Mutating a nanobody against an archaeal Sm-like protein

The binder covers a surface of the target made mostly of β-strands, with adjoining loops and the C-terminal tail. Leucine, valine, isoleucine and methionine side chains lie there among arginines and acidic residues. The target is a putative snRNP Sm-like protein from Desulfurococcaceae, and the binder is a 114-residue nanobody (VHH). All structures and binding effects described here are computed, and none is an experimental finding.

Target sequence: MSSTTPETAHKVLAESLGQIVLVRLRGGKSLRGRLKSYDMHLNIVLDDAEEELEDGTRRRLGTVLIRGENVVMLSPIQ

Starting binder sequence: DVQLQESGGGLVQAGGSLRLSCAASGSISNSWSAGWWRQAPGKEREFVARIDAWGDKYLADSVKGRFTISIDSAENTLALQMNRLKPEDTAVYYCFARSVRDYWGQGTQVTVSS

Predicted starting complex, target first:
């Protein structure tokens, strides 16, 4: 019987709500955006999202939903 | 406020080498991205090299194989090793760091004579 204590990942996400986060996706893409919401499957919604391309230019994405299965890493930026 | 200061620029003959350094007043290892851009007279500023938050390095096609970028976290500096320099590499080189905001250095001149 596994404990359903709040997972460390959920705590980090809850503390990051409204904050700018950096997200690495499968395939090597890097996104930044304001964490608007997340769910129990770690799907996340970012506002004002931007992708940093290989040449350092930014591509504006606006509001995006990212499926949790594609998230490799998420880091708050303070 | 992060301050970026470049050093190491100068005059060098074609085929030569230079090492640029960029000292930061804030932690550069906490940056989302840090790197170098350059601007030649009469041209737009162009990308040279960067390191992202995950440690992956990206270089412009025109400098691949000749330039190497690195971060020294202990010294809080970003470096660009430039080898086999060409006259086309002549430009002002700007250190760049990105986090919540974008920060630019004031630039250092690199001149490659033939």
């Amino acid at each position: 019987m596994s404990s359903t204590t709040p997972e460390t990942a959920h705590k980090v996400l809850a503390e990051s709500l409204g904050q700018i986060v950096l997200v690495r996706l499968r395939g090597g893409k890097s996104l930044r955006g304001r964490l608007k919401s997340y769910d129990m499957h770690l799907n996340i919604v970012l506002d004002d999202a931007e992708e940093e391309l290989e040449d350092g230019t930014r591509r504006r994405l606006g509001t995006v939903l990212i499926r949790g299965e594609n998230v490799v890493m998420l880091s708050p930026i303070q | 406020d992060v301050q970026l200061q470049e050093s190491g620029g100068g005059l060098v003959q074609a085929g030569g080498s230079l090492r640029l350094s960029c000292a930061a007043s804030g932690s550069i290892s906490n940056s989302w991205s840090a790197g170098w851009w350059r601007q030649a007279p009469g041209k737009e500023r162009e990308f040279v090299a960067r390191i992202d938050a995950w440690g992956d390095k990206y270089l412009a096609d025109s400098v691949k194989g000749r330039f190497t970028i690195s971060i020294d976290s202990a010294e809080n500096t970003l470096a660009l090793q430039m080898n086999r320099l060409k006259p086309e590499d002549t430009a002002v080189y700007y250190c760049f760091a990105r986090s919540v905001r974008d920060y630019w250095g004031q630039g250092t001149q690199v001149t490659v004579s033939s």

Residues are numbered sequentially along each chain, without an antibody numbering scheme. In the starting model, binder W32 and W54 rest against the strands around target L22, while binder S33, R50 and R98 converge on target E52. Binder D52 and D56 pair with target R24, and binder D102 with target R58. Every mutation is made in the binder, and each step is compared with the reference, the best design up to that point.

Step 1. Once R50G + A53D + R98G is introduced, the predicted interaction weakens sharply, and the reference stands. R50 in CDR2 and R98 in CDR3 each form a salt bridge with target E52 and reach the backbone of the loop beyond it. Glycine can replace none of this, and D53 puts a charge near the hydrophobic target L22. The variant has no reliable pose, and the loss cannot be assigned to any one mutation.

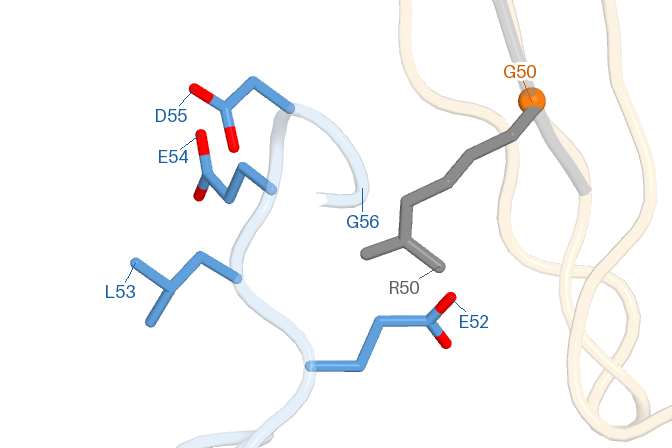
R50G is laid onto the earlier design's pose beside target E52 to G56, with the old side chain gray, the new one orange and target residues blue. Each close-up shows one of several predicted models, with close polar atoms joined by dashes; the description keeps to bonds found in a majority of the models.

Step 2. Variant A34M gives a predicted gain in affinity and becomes the reference. Neither alanine nor methionine at this CDR1 position makes a steady contact with the target, although binder V100 now packs against target I20. The larger side chain may help by supporting the binding loops from behind, but the contacts do not establish a cause.

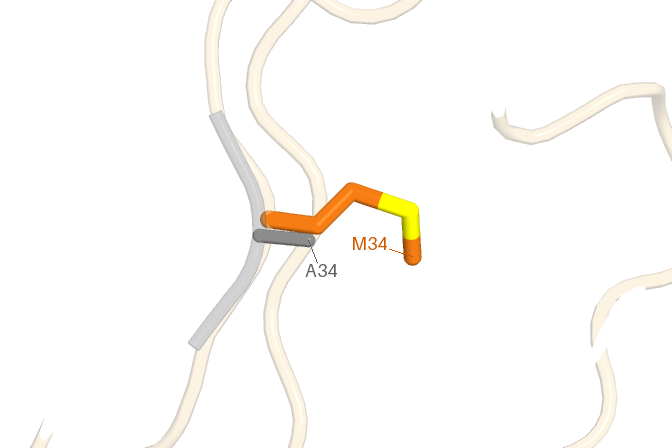
A34M is shown in close-up, with no target residue near enough to be drawn.

Step 3. Per the model, M34A + D52P + R101G probably impairs recognition of the target, so it is not kept. Proline at CDR2 position 52 cannot form the aspartate's salt bridge with target R24, and binder D56 loses its bridge to that arginine too. Position 101 only grazes target R32 before and after, while binder R98 gains packing there. Leaving target R24 unpaired is a plausible cost, but the step also undoes the favorable A34M.

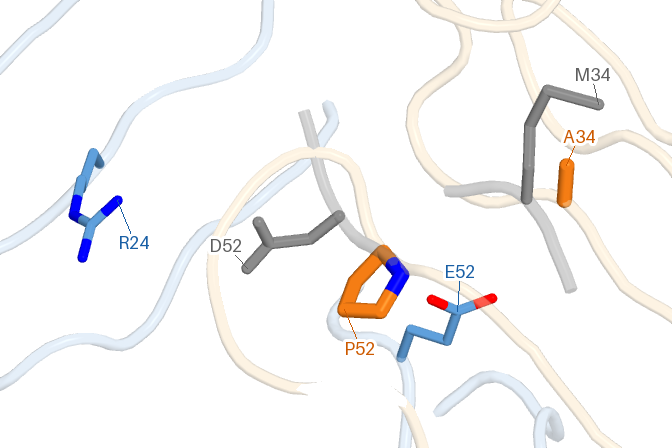
D52P and M34A are shown with target R24 and E52.

Step 4. With R50S + D56E + D102K in place, the binder is predicted to fall far below the reference, and no dependable pose emerges. All three positions hold salt bridges in the reference. Serine is short and uncharged where R50 reaches target E52, glutamate lengthens the CDR2 partner of target R24, and lysine reverses the CDR3 charge facing target R58. Any of these could contribute, and none is kept.

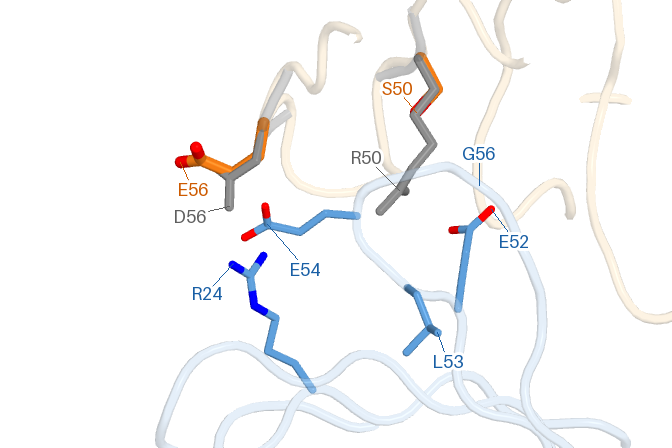
R50S and D56E are laid onto the earlier design's pose near target R24, E52, L53, E54 and G56.

Step 5. Once S33Y is introduced, the modelled interaction becomes much weaker, and the reference is unchanged. The small S33 in CDR1 makes a hydrogen bond to target E52, which binder R50 and R98 also approach. The variant cannot be placed on the target with confidence. Tyrosine retains a hydroxyl, but its ring probably has no room at this crowded site.

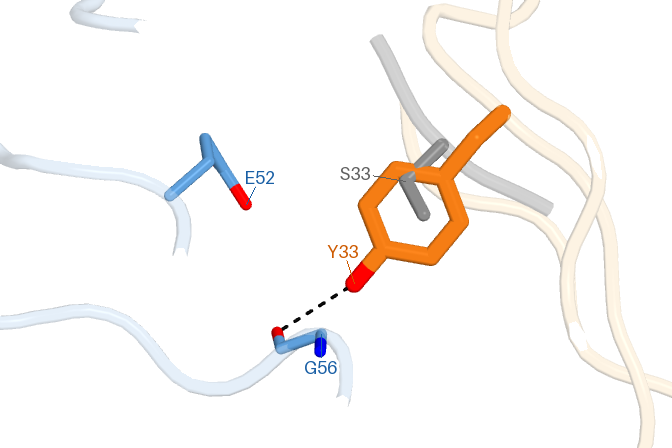
S33Y is shown with target E52 and G56.

Step 6. Variant S33D brings a large predicted loss of affinity and is discarded. Again there is no trustworthy pose. Aspartate is much smaller than tyrosine, but it replaces a hydrogen-bond donor with a negative charge next to the carboxylate of target E52. Together, these substitutions suggest that position 33 needs to be both small and uncharged.

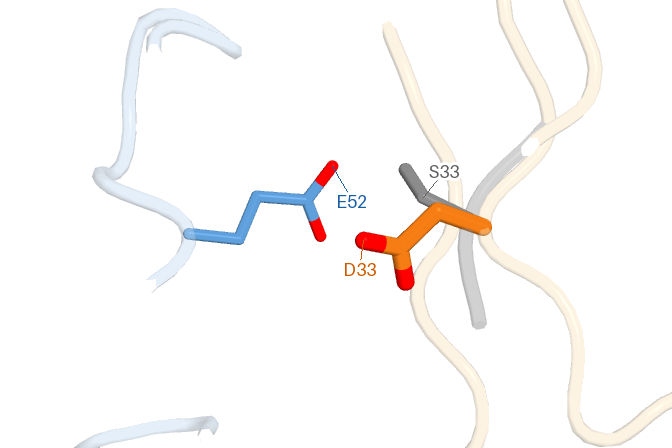
S33D is laid onto the earlier design's pose next to target E52.

Step 7. Per the model, D52N + Y58N + R98Y greatly enhances recognition of the target, and this variant becomes the reference. Binder N52 gives up the salt bridge with target R24, and binder N58 in CDR2 packs on target E54 as the tyrosine did. Y98 loses the arginine's bonds to target E52 and the G56 backbone, but it packs on target R58 without bringing a like charge close. Elsewhere, binder D102 gains a salt bridge with target R32 and V100 reaches target Q78, while R50 loses its hydrogen bonds to the backbone of target L53 and E54. Relief of charge repulsion may outweigh the lost bonds, although this step alone cannot apportion the gain.

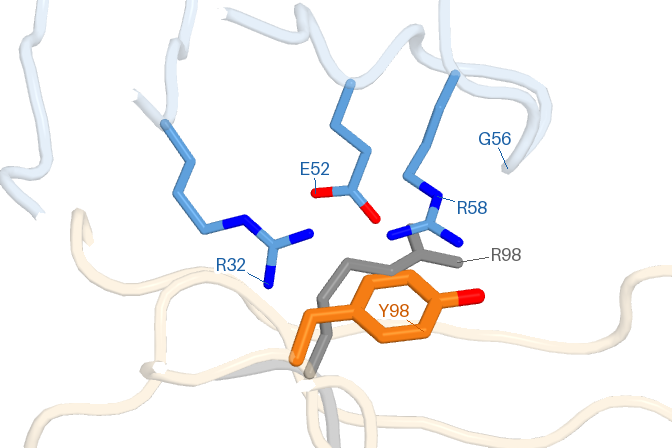
R98Y is shown with target R32, E52, G56 and R58.

Step 8. With Y98R in place, the binder is expected to underperform the reference by a wide margin, so Y98 stays. The restored arginine recovers its bonds to target E52 and G56, but again sits close to the positive target R58. The contacts of binder D102 with target R32 and of V100 with target Q78 disappear. This single reversal shows that position 98 matters, and suggests that a salt bridge can be a poor bargain when it brings like charges together.

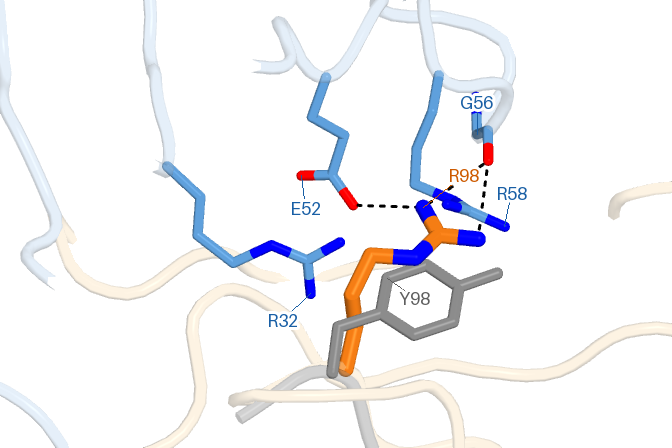
Y98R is shown among target R32, E52, G56 and R58.

Step 9. Once N58Y is introduced, the predicted interaction weakens, and asparagine is retained. Both side chains pack on target E54, so the contacts do not explain the difference. The bulky ring may fit less comfortably beside this acidic loop. The reversal suggests that Y58N also contributes to the gain in step 7.

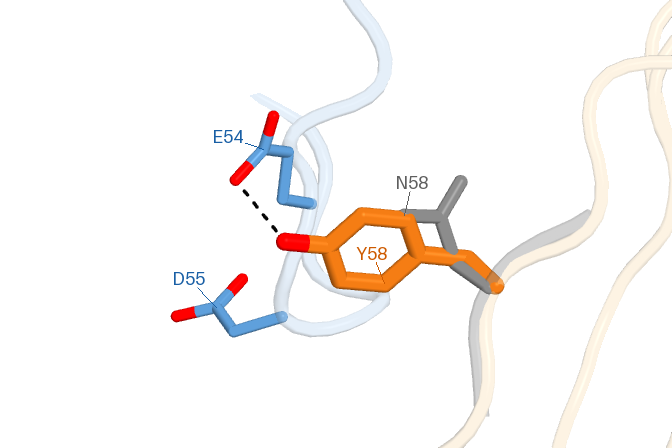
N58Y is shown beside target E54 and D55.

Step 10. Variant N30S + W54Y + D102F shows a large predicted drop in affinity and is set aside. In the reference, N30 in CDR1 packs on target I77, and D102 bridges target R32 and R58. W54 in CDR2 covers target L22, V23, R24 and M73 and makes a hydrogen bond to target S30. Tyrosine offers a smaller ring with different hydrogen-bond geometry, and phenylalanine removes the charge at 102. With no reliable pose, these possible costs cannot be separated from that of shortening N30.

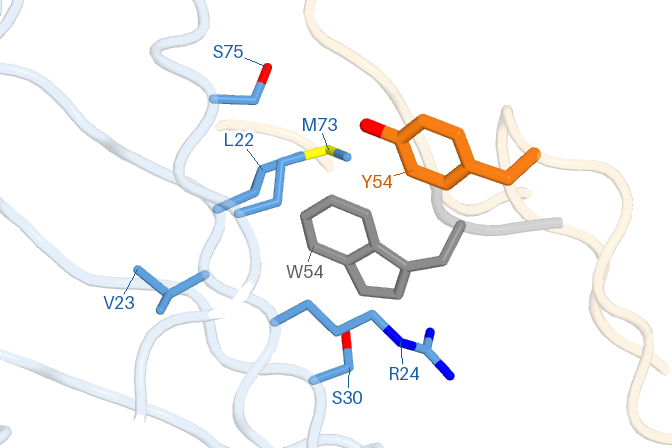
W54Y is laid onto the earlier design's pose against target L22, V23, R24, S30, M73 and S75.

Step 11. Per the model, A53W severely impairs recognition of the target, and the reference stands. A53 in CDR2 only brushes target L22, whereas tryptophan packs on target M73 and S75. The added contact does not account for the loss. One possibility is that a large ring next to binder W54 strains the loop, so that more contact comes with a poorer fit.

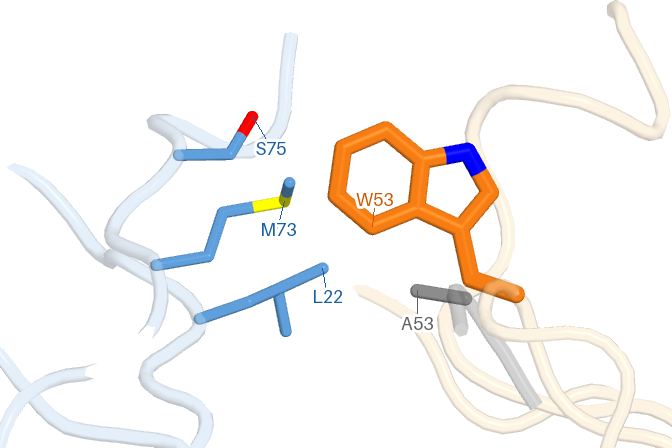
A53W is shown with target L22, M73 and S75.

Step 12. With N30M + N52H + S99Y in place, the binder is predicted to trail the reference badly and is not carried forward. H52 gains a hydrogen bond to target E52, and binder Y98 now packs there too. Y99 in CDR3 keeps the backbone hydrogen bond to target R32 and adds packing on target L22 and I77. However, M30 loses touch with target I77, and binder W32 loses its hydrogen bond to target S30 and its packing on target S30 and L31. The larger side chains may collectively unseat this central tryptophan.

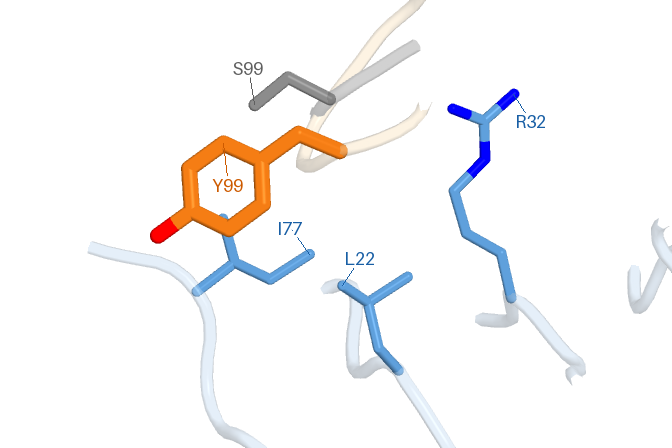
S99Y is shown with target L22, R32 and I77.

Step 13. Once R101E is introduced, the modelled interaction persists essentially unaltered, and the reference keeps R101. Either residue at this CDR3 position makes only glancing contact with target R32. Reversing the charge near an arginine might seem useful, but the side chain is probably too peripheral to form a productive pair.

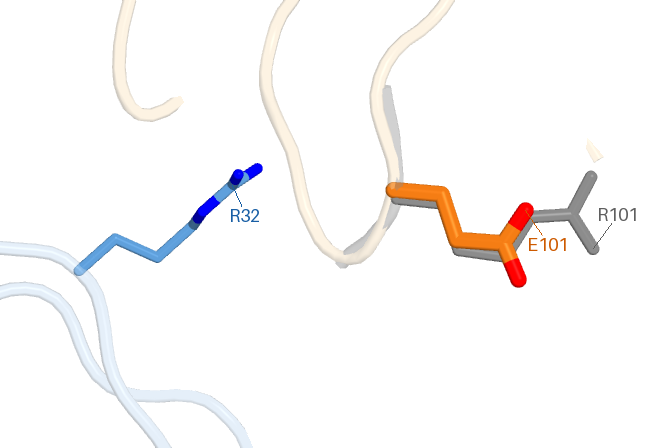
R101E is shown near target R32.

Step 14. Variant S31M + R50N + D102G suffers a large predicted loss of affinity and is dropped. S31 in CDR1 scarcely meets target L22, but R50 pairs with target E52, and D102 with target R32 and R58. Asparagine and glycine remove those charges, and the model finds no convincing pose. Every variant so far that replaces R50 or D102 fares this way, although always in company with other mutations.

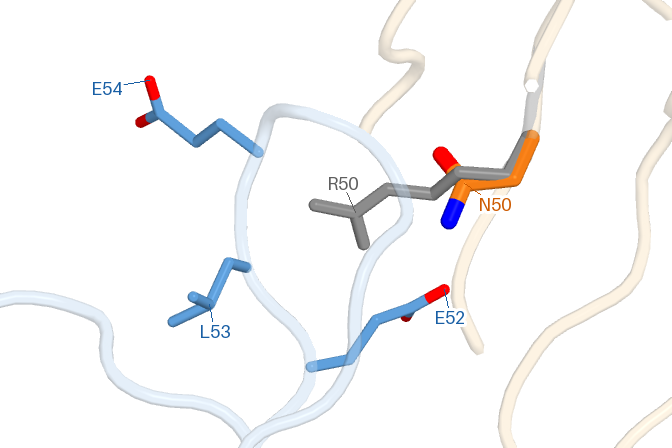
R50N is laid onto the earlier design's pose near target E52, L53 and E54.

Step 15. Per the model, N58L probably leaves recognition of the target intact, and the reference is unchanged. Leucine packs on target E54 as asparagine does, while the framework residue W37 loses its contact with target G56 at no evident cost. Position 58 therefore appears not to require a polar side chain.

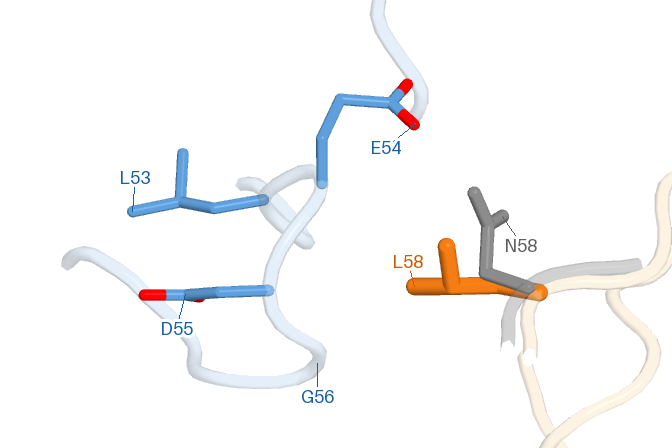
N58L is shown beside target L53, E54, D55 and G56.

Step 16. With S31A in place, the binder is predicted to match the reference, which keeps its serine. Both small residues lie at the fringe of target L22. The hydroxyl seems to add little, unlike that of binder S33, which has a hydrogen-bonding partner on the target.

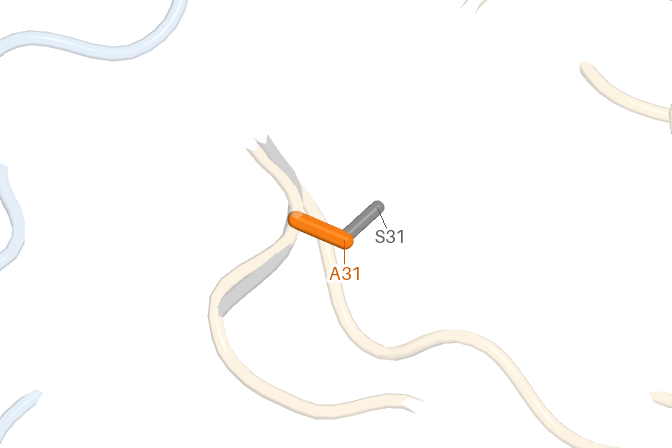
S31A is shown in close-up, with no target residue within drawing range.

Step 17. Once Y98G + S99H + R101Y is introduced, the predicted interaction weakens, and the variant is not kept. G98 gives up the packing on target R58. H99 preserves the backbone hydrogen bond to target R32 and adds contact with target I77, while Y101 remains marginal. Binder D102 also comes close to the like charge of target E50. The missing ring and this repulsion are plausible costs, though neither is tested alone.

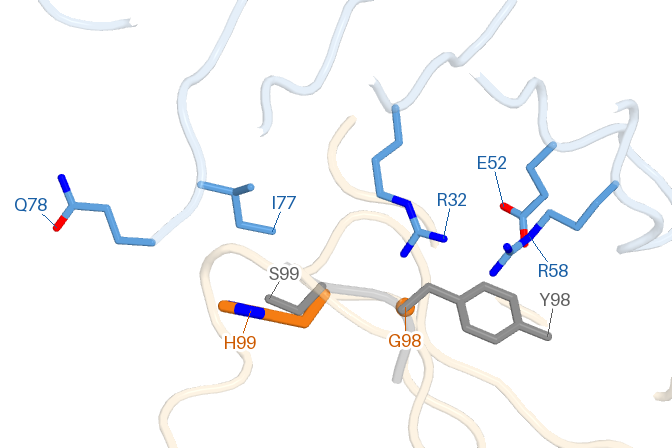
S99H and Y98G are shown with target R32, E52, R58, I77 and Q78.

Step 18. Variant N58R gives predicted affinity on a par with the reference, which stays in place. The new binder arginine retains the packing on target E54 and adds a salt bridge and a hydrogen bond to its backbone. These bring no net gain, perhaps because pairing on an exposed loop barely repays the cost of displacing water and ordering a long side chain.

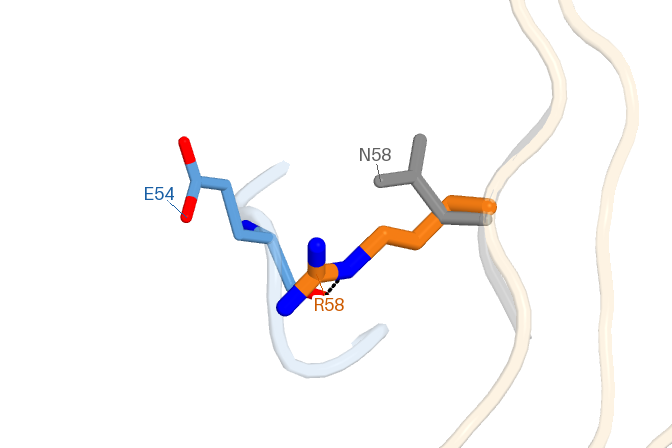
N58R is shown with target E54.

The best design is the one from step 7, which carries A34M + D52N + Y58N + R98Y relative to the start. Its predicted binding is far better than that of the starting nanobody, and its interface is modelled with confidence.

Final binder sequence: DVQLQESGGGLVQAGGSLRLSCAASGSISNSWSMGWWRQAPGKEREFVARINAWGDKNLADSVKGRFTISIDSAENTLALQMNRLKPEDTAVYYCFAYSVRDYWGQGTQVTVSS

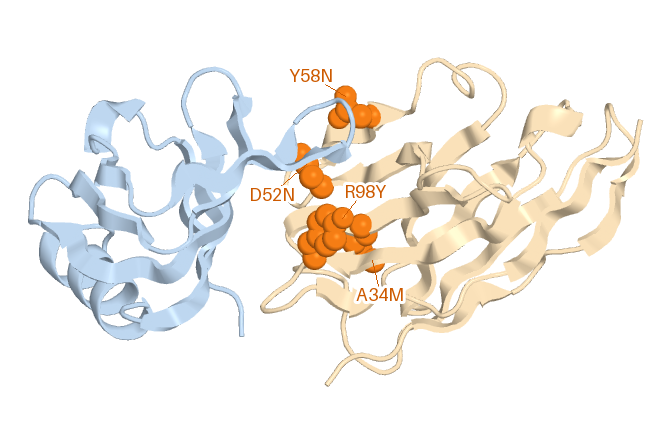
The whole final complex is shown with the target pale blue, the binder pale orange and the side chains that differ from the start as orange spheres.

Against this target, the predictions favor an aromatic center surrounded by carefully placed charges. Binder W32 and W54 cover the strands around target L22, although neither is mutated alone. Target E52 is best met by the small, neutral donor S33, together with R50. Target R24 pairs with binder D56 and does not also require an acid at 52. Around target R32 and R58, the predictions favor a neutral ring at 98 and an acid at 102; the evidence for R50 and D102 comes from combined mutations. Binder N30 and V100 pack on the target's tail, W37 and F47 on its D55–G56 loop, and the backbone of 99 bonds to target R32.

Methionine is preferred to alanine at 34, apparently indirectly. Position 58 accepts asparagine, leucine or arginine more readily than tyrosine, while alanine at 31 and glutamate at 101 make little difference. The predictions argue against arginine at 98, bulk or negative charge at 33, tryptophan at 53, and combinations that disturb W32 or remove the charges at 50 and 102.